Engineer: The target is a bacterial Fido domain-containing protein, with this sequence: MMRYLTVEEVILIHEYVLQLYGGVPGIRSIALLESAVHRPVTSFGGSDLYLSVFDKSASLIHAIIKNHPFVDGNKRTAIVSGIVFLRMNKYKLVVSEKRLIKLALDIADSEISLDDLSEFLKSYSVFK

The starting minibinder is: MKRRFSESRSLYERLAEFFDDAPDSTREAWERFGKRLGRSPEEARRSFERAFRRLKRDFSALLE

The predicted pose of the binder on its target:
């Protein structure tokens, strides 16, 4: 059974990001935050839109970056949330932090599609 | 002011340390966050405490 992050958990992850990297605190839009956090369970006609754990993690990361629900720290919060989501579902993402920051920038600049992001996560994840 | 827990540690190790040692001061913000989510102070405390415990449990194993 797949485990999903709650809005509360993403808020706590954001607090971690601010404590470690700095930034202006605050939630810019609760509605956009809820929309992003719930993206992995989006369904149409009784079928999930995102099927694999990697599709779901990619959708979460992408939605937090694009929805921009926090005042600051959205890119890092998205990446950490995706990593936490994968780990809760028995996958460890094995990439350098520098590479993860580049990934987040590429998502924000629309240089990487959601499908490409999902494939990246799959390629660099190890089942635990 | 910016704080780094460890420059030589992986992101996973830093996450695990944060959730293992999370400061009590984080709890002071939970009622404010809960209010933004439409929660009473008691509901906020319970939901954030549950969220914190879940994250801590899942990340404690990363230190092994």
């Amino acid at each position: 059974m797949m485990r999903y992050l709650t809005v509360e958990e993403v808020i706590l992850i954001h607090e971690y990001v601010l404590q470690l990297y700095g930034g202006v605190p605050g939630i810019r839009s609760i509605a956009l935050l809820e929309s992003a956090v719930h993206r992995p369970v989006t369904s149409f006609g009784g079928s999930d839109l995102y099927l694999s754990v990697f599709d779901k993690s990619a959708s979460l990361i992408h939605a937090i970056i694009k929805n921009h629900p926090f005042v600051d720290g959205n890119k890092r919060t998205a990446i950490v949330s995706g990593i936490v989501f994968l780990r809760m579902n028995k996958y460890k993402l094995v990439v350098s932090e520098k590479r993860l920051i580049k990934l987040a920038l590429d998502i924000a600049d629309s240089e990487i599609s959601l499908d490409d992001l999902s494939e990246f996560l799959k390629s660099y994840s190890v089942f635990k | 002011m910016k704080r780094r827990f460890s420059e030589s540690r992986s992101l996973y190790e830093r996450l695990a340390e944060f959730f293992d040692d999370a400061p009590d001061s984080t709890r002071e913000a939970w009622e404010r966050f809960g209010k933004r989510l439409g929660r009473s102070p008691e509901e906020a405390r319970r939901s954030f405490e549950r969220a914190f415990r879940r994250l801590k449990r899942d990340f404690s194993a990363l230190l092994e």

Analyst: Every structure and outcome here is a model's prediction, plausible but untested by experiment.

Engineer: What happens with F18N and D58P in the binder?

Analyst: Predicted affinity falls sharply, and no reliable pose emerges. In the starting design, Phe18 rests against the target's Tyr16 and Gln19, and Asp58 forms a salt bridge with its Arg3. Proline removes that charge and may distort the third helix, but the swaps cannot be judged separately.

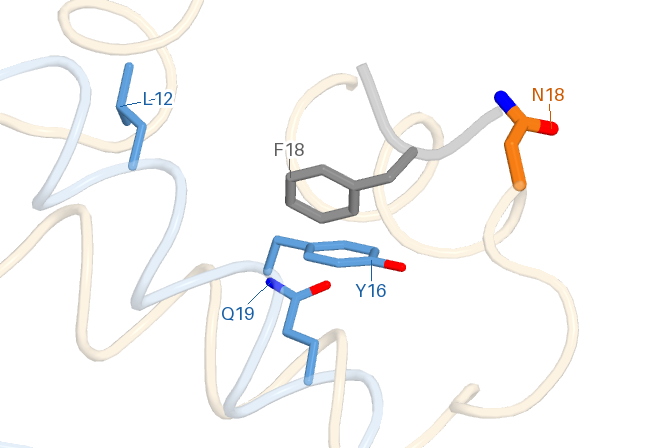
F18N on the earlier pose near Leu12, Tyr16 and Gln19, with the old side chain gray, the new one orange and target residues blue. These views use one predicted model apiece and draw its polar contacts as dashes; a bond that most other predictions lack is treated as absent in the text.

Engineer: How about R4L with F33W?

Analyst: The modelled interface improves, and this becomes the working design. Binder position 4 makes no lasting contact either way. In the second helix, Trp33 meets the target's Ile11 and Glu15 as phenylalanine did, perhaps covering them more fully with its larger ring. The binder's Phe18 also reaches Glu15 now.

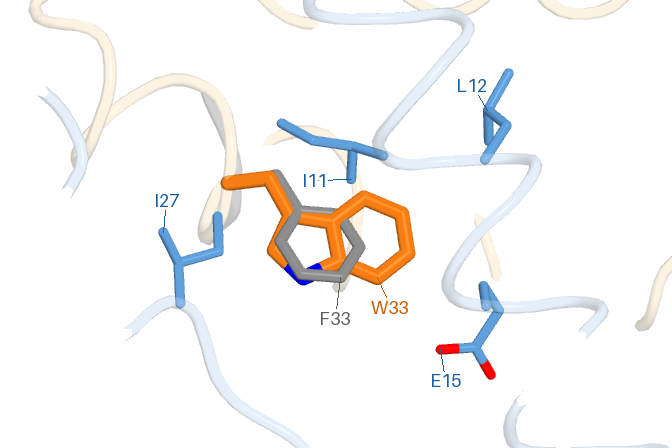
F33W beside the target's Ile11, Leu12 and Glu15.

Engineer: And L37Y with F48K?

Analyst: Together they are predicted to weaken binding greatly, leaving the binder's placement uncertain. Leu37 normally sits against the target's Val7, Glu8 and Ile30, and Phe48 against its Glu8, Ile11 and Leu12. Tyrosine may crowd the first spot, while lysine brings a charge to a largely greasy one.

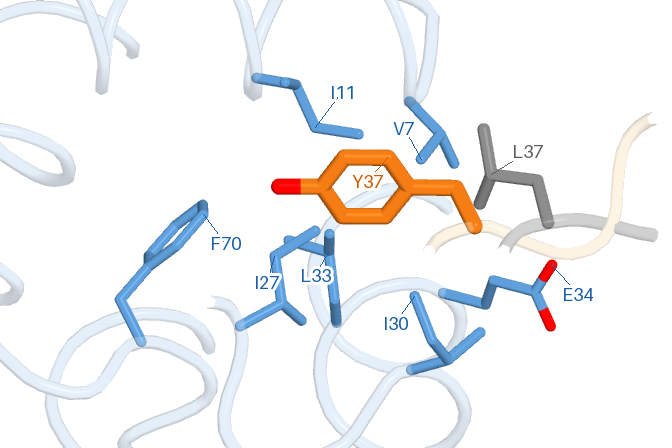
L37Y on the earlier pose, near the target's Val7, Ile11 and Ile30.

Engineer: What do L11F, R14Q and F48R do?

Analyst: Predicted binding is much weaker, and the binder shifts. In the first helix, Phe11 adds the target's Val80 to leucine's partners, Tyr16 and Ile83. But Gln14 loses arginine's salt bridge to the target's Glu97, and Arg48 keeps none of phenylalanine's steady contacts. The binder's Tyr12 also loses its hydrogen bond to the target's Leu93 backbone.

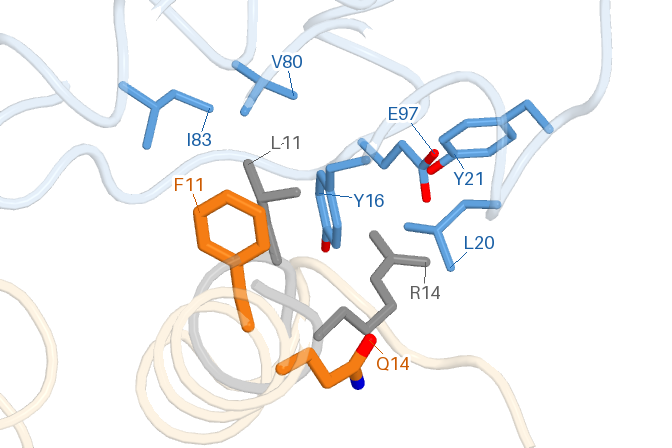
L11F and R14Q near the target's Tyr16, Val80, Ile83 and Glu97.

Engineer: Suppose F48R is paired with L55R?

Analyst: The modelled interface deteriorates badly, with no dependable pose. The binder's Phe48 and Leu55 both cover the target's Leu12. Arginines might seem to suit the neighbouring Glu8 and Glu9, but burying charges against that leucine is probably too costly.

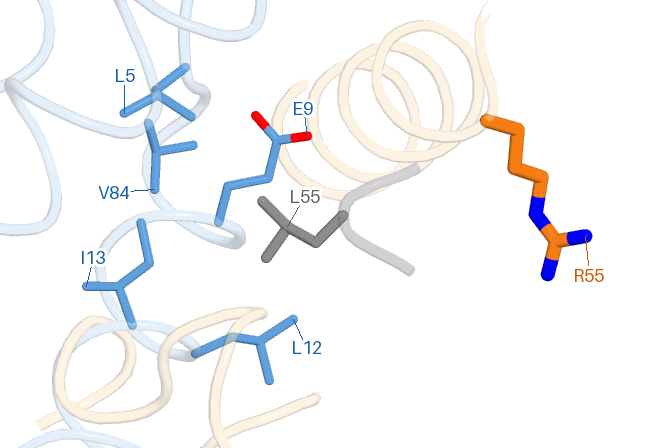
L55R on the earlier pose, near the target's Glu9, Leu12 and Ile13.

Engineer: What about Y12W, W33F and A51Y?

Analyst: Predicted affinity falls steeply, and the model cannot settle on a placement. Tyr12 had lain along the target's Ile83, Arg87 and Lys92, and Ala51 close against its Glu8 and Glu9. Larger rings may not fit there. Phe33 was tolerated at the start, so I suspect the other swaps more.

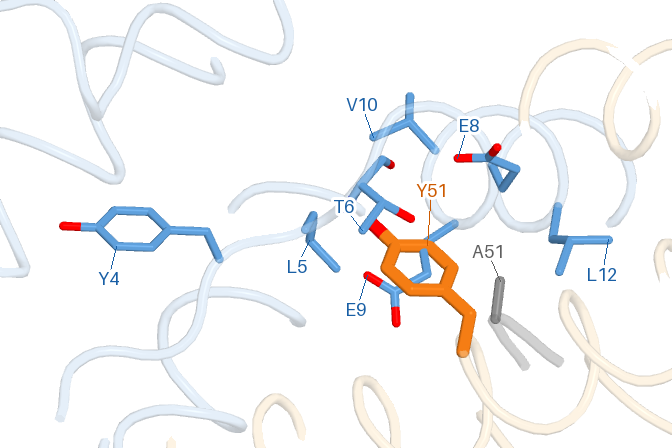
A51Y on the earlier pose, near the target's Glu8 and Glu9.

Engineer: How does F18L with R57P fare?

Analyst: Predicted binding is far weaker, without a trustworthy pose. Leucine replaces a loop ring that touched the target's Glu15, Tyr16 and Gln19. The binder's Arg57 had no steady partner, but proline lacks the backbone hydrogen a helix needs, so the damage could be structural.

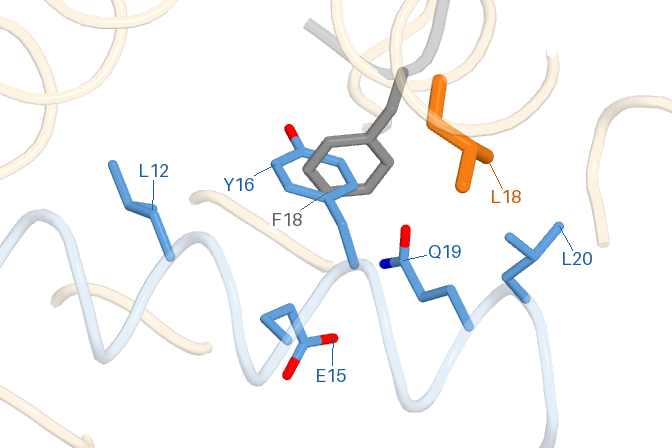
F18L near the target's Glu15, Tyr16 and Gln19.

Engineer: And S47A with R54V?

Analyst: That pair is predicted to weaken binding severely, and no convincing complex forms. Ser47 had hydrogen-bonded to the target's Glu8. Arg54, despite the like charge of the target's Arg3 nearby, had bonded to its Tyr4 backbone and formed a salt bridge with Glu9. Neither nonpolar replacement can supply those links.

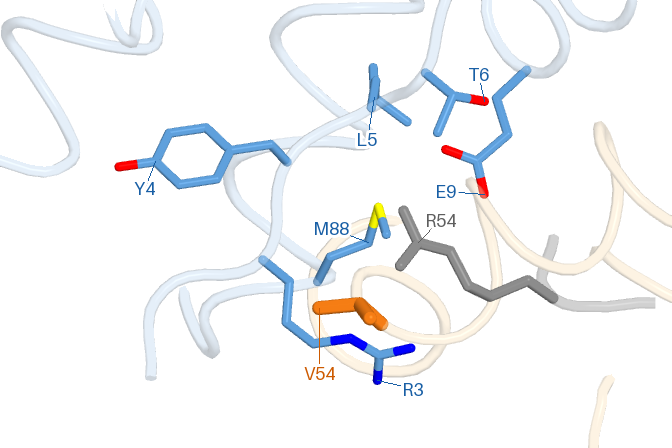
R54V on the earlier pose, near the target's Arg3, Tyr4 and Glu9.

Engineer: What comes of F18H and W33L?

Analyst: The modelled interface deteriorates sharply, leaving no clear pose. Both original rings bordered the target's Glu15, with Phe18 also on its Tyr16 and Trp33 on its Ile11. Smaller replacements may leave too much of this surface uncovered.

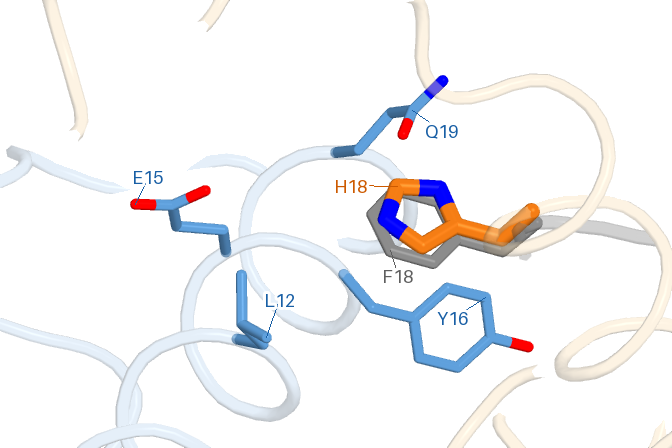
F18H near the target's Glu15, Tyr16 and Gln19.

Engineer: What if Y12N accompanies W33F?

Analyst: Predicted affinity falls a long way, and the binder's position is unresolved. Asparagine is probably too short to replace Tyr12 along the target's Ile83, Arg87 and Lys92, while phenylalanine offers its Ile11 and Glu15 less surface than tryptophan. The cost may lie in the combination.

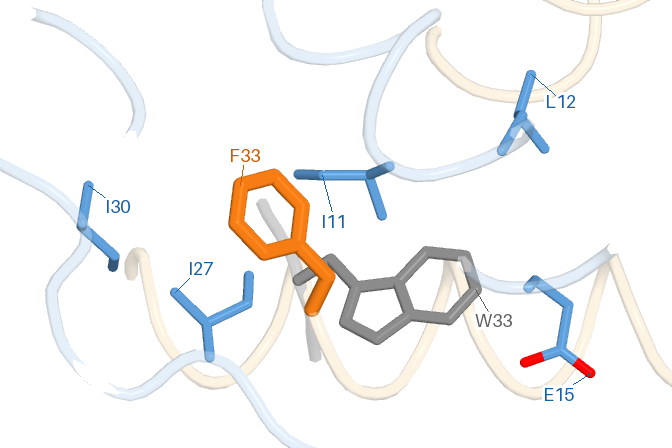
W33F near the target's Ile11 and Glu15.

Engineer: How about R36F and F52Y?

Analyst: Predicted binding is weaker. Arg36 had hydrogen-bonded to the target's Ile27 backbone and leaned on its Ile30, whereas Phe36 only rests against Ile27. Binder position 52 grazes the target's Leu12 with either ring, so the lost bond is the likelier cause.

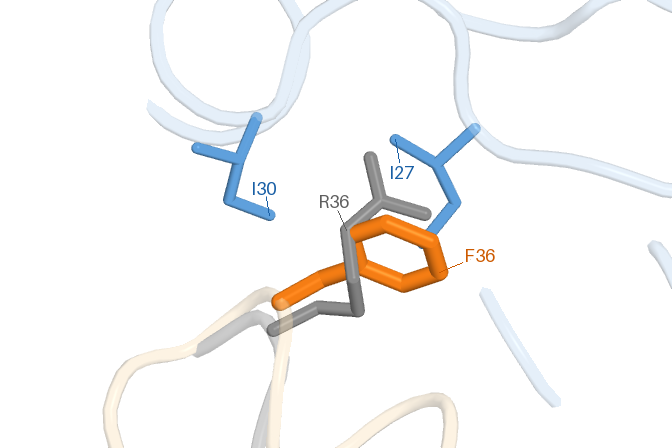
R36F beside the target's Ile27 and Ile30.

Engineer: What do L4R and T26M give?

Analyst: Predicted affinity rises, so both swaps enter the working design. The restored Arg4 still has no steady partner. Met26, in the second helix, brushes the target's Leu12 and Glu15, where threonine made no lasting contact. Its length may extend the packing, though such light contact hardly explains the result.

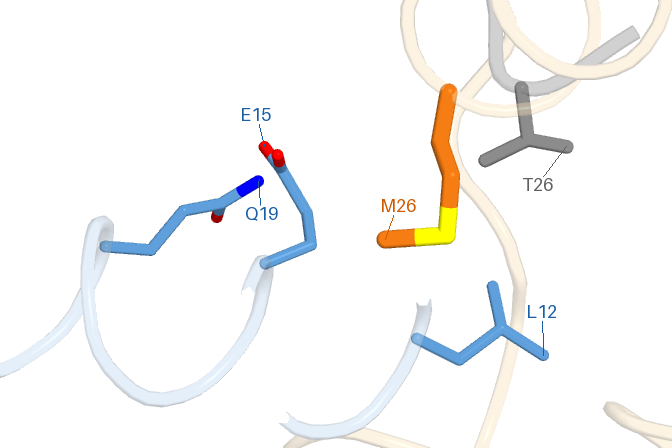
T26M near the target's Leu12, Glu15 and Gln19.

Engineer: And Y12N with W30F?

Analyst: Predicted binding is about the same, and the working design stays. Phe30 covers the target's Leu12 as tryptophan did. Asn12 gives up tyrosine's contacts with the target's Ile83, Arg87 and Lys92 and its hydrogen bond to the Leu93 backbone. The contacts don't explain why that costs so little here.

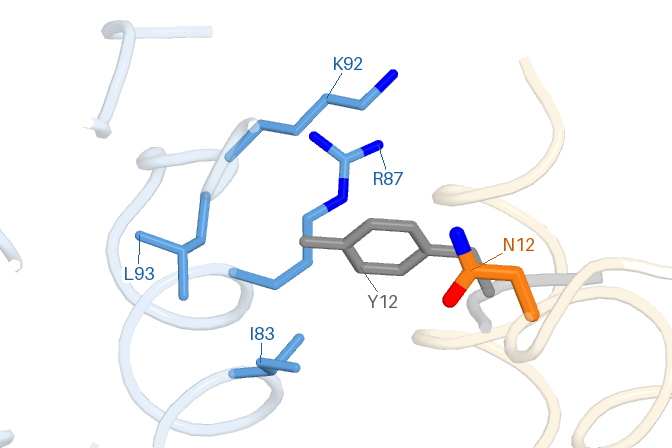
Y12N near the target's Ile83, Arg87, Lys92 and Leu93.

Engineer: What about K2R, F18N and D58W?

Analyst: The modelled interface improves, and all three are carried forward. Position 2 has no steady contact either way, and Asn18 merely skims the target's Tyr16. Asp58 had paired with the target's Arg3 and touched Met88. Trp58 trades the salt bridge for packing against Arg3, Arg87 and Met88. A broad ring suits those long side chains, making it a plausible but unproven source of the gain.

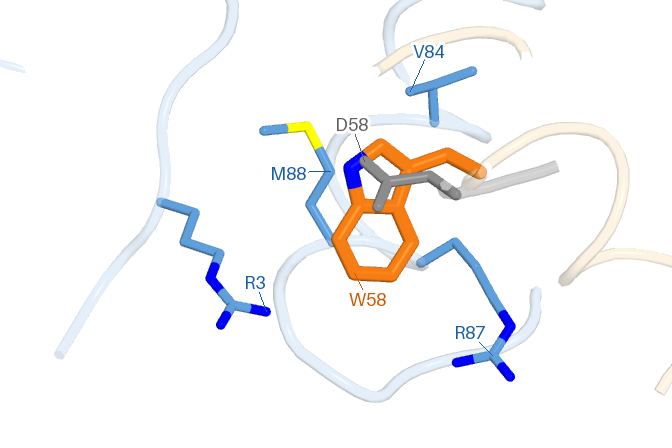
D58W among the target's Arg3, Val84, Arg87 and Met88.

Engineer: How do L37V and E64D fare?

Analyst: They are predicted to weaken binding substantially. Leu37 had reached the target's Val7, Glu8, Ile11 and Ile30, but Val37 keeps only Ile30. At the binder's tail, Asp64 retains the salt bridge to the target's Arg87 but loses a backbone hydrogen bond with Lys92. Both shorter side chains may lack the necessary reach.

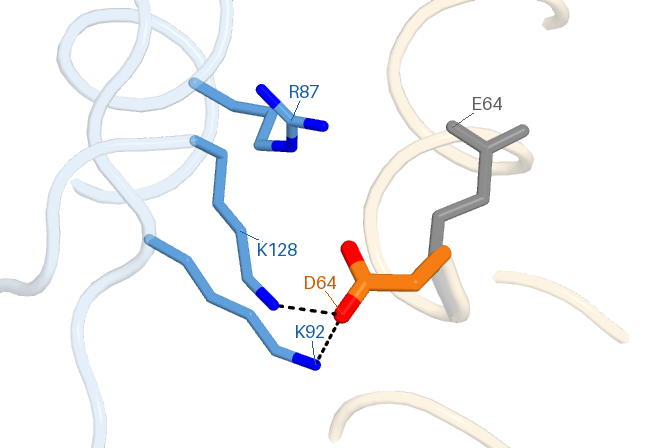
E64D near the target's Arg87, Lys92 and Lys128.

Engineer: What happens with N18F and S47R?

Analyst: Predicted binding is stronger, making this the working design. The restored Phe18 lies against the target's Tyr16 and makes a backbone hydrogen bond with it, while the binder's Phe19 picks up Gln19. Arg47 loses serine's hydrogen bond to the target's Glu8 but stays against it. The opposite charges may help, although no salt bridge appears.

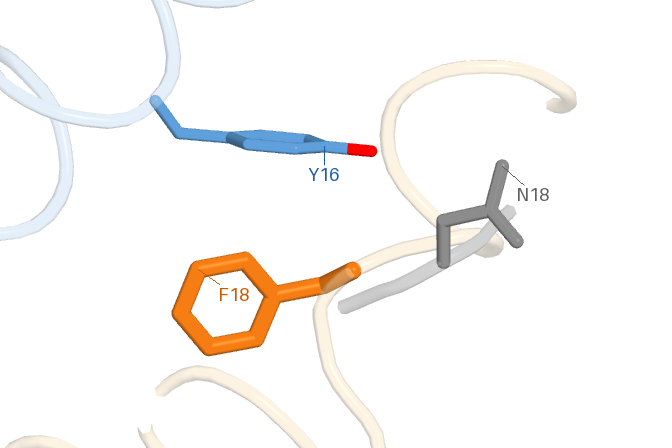
N18F beside the target's Tyr16.

Engineer: And F18N with S25P?

Analyst: Predicted affinity falls. Asn18 keeps both interactions with the target's Tyr16 and adds Leu20, and Pro25 lightly touches its Glu15, where serine had no steady partner. Elsewhere, contacts rearrange: the binder's Phe19 leaves Gln19 and Trp33 leaves Glu15. Asn18 has appeared in an improved variant, so the proline or the combination may be responsible.

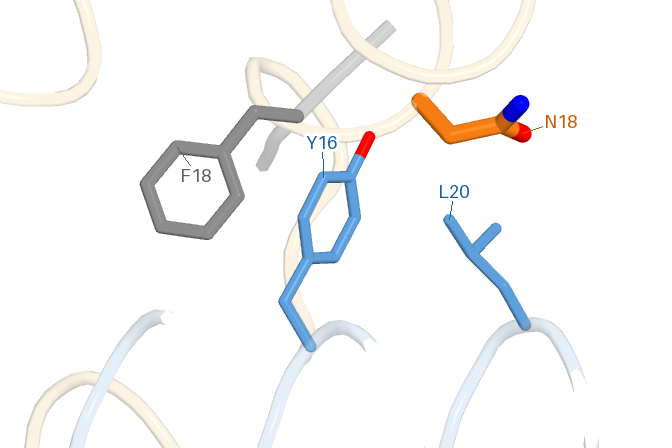
F18N beside the target's Tyr16 and Leu20.

Engineer: What about Y12N with R57E?

Analyst: The modelled interface deteriorates greatly. Asn12 loses tyrosine's hold on the target's Ile83, Lys92 and Leu93, and the binder's Leu37 slips off Glu8. Position 57 has no steady contact with either charge. Since Y12N was tolerated alongside W30F, its cost may depend on context, or Glu57 may act indirectly, perhaps through repulsion from the target's glutamates.

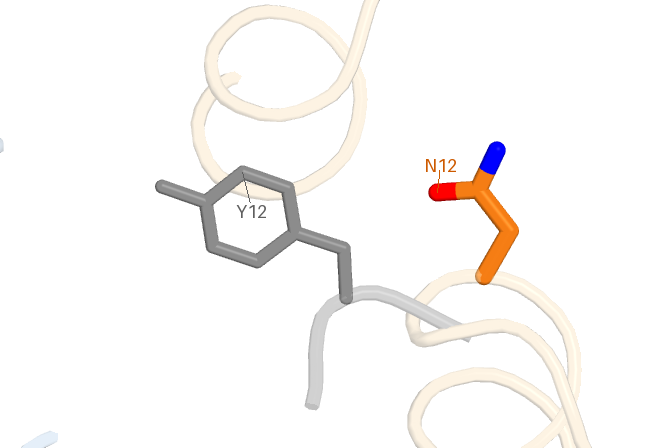
Y12N with the old binder laid onto the new pose, where no target residue is near enough to draw.

Engineer: Which design comes out best overall?

Analyst: The working design from the N18F and S47R variant. It differs from the start by K2R, T26M, F33W, S47R and D58W, with much stronger predicted binding and a confidently modelled interface. Its sequence is: MRRRFSESRSLYERLAEFFDDAPDSMREAWERWGKRLGRSPEEARRRFERAFRRLKRWFSALLE

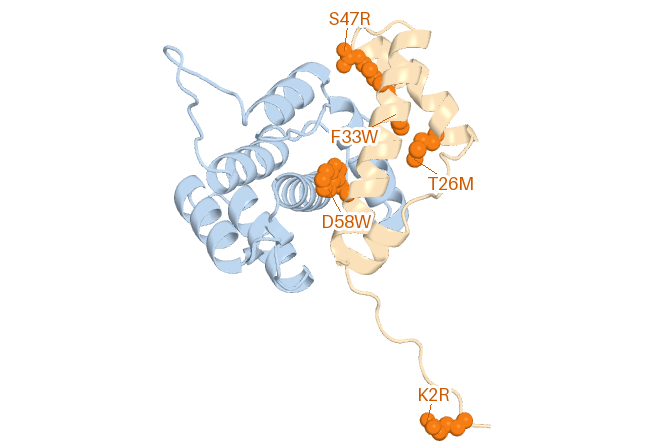
The final complex, with the target pale blue, the binder pale orange and side chains changed from the start as orange spheres.

Engineer: So what does this target want from a binder?

Analyst: The predictions favor nonpolar cover for the target's Val7, Ile11, Leu12 and Ile30, supplied by the binder's Trp33, Leu37, Phe48 and Leu55, with Met26 alongside and a small Ala51. They also favor rings at binder positions 12, 18 and 58, facing the target's Ile83, Tyr16 and Arg87 respectively, though 12 and 18 sometimes tolerate asparagine.

Around that packing, they favor long polar side chains: the binder's Arg14 for Glu97, Arg39 and Arg47 near Glu8, Arg54 for Glu9, Arg36 for the Ile27 backbone and Glu64 for Arg87. They argue against charges at 48 or 55, helical prolines, bulk at 51 and resizing Leu37. Because the swaps came in groups, each of these preferences remains an inference.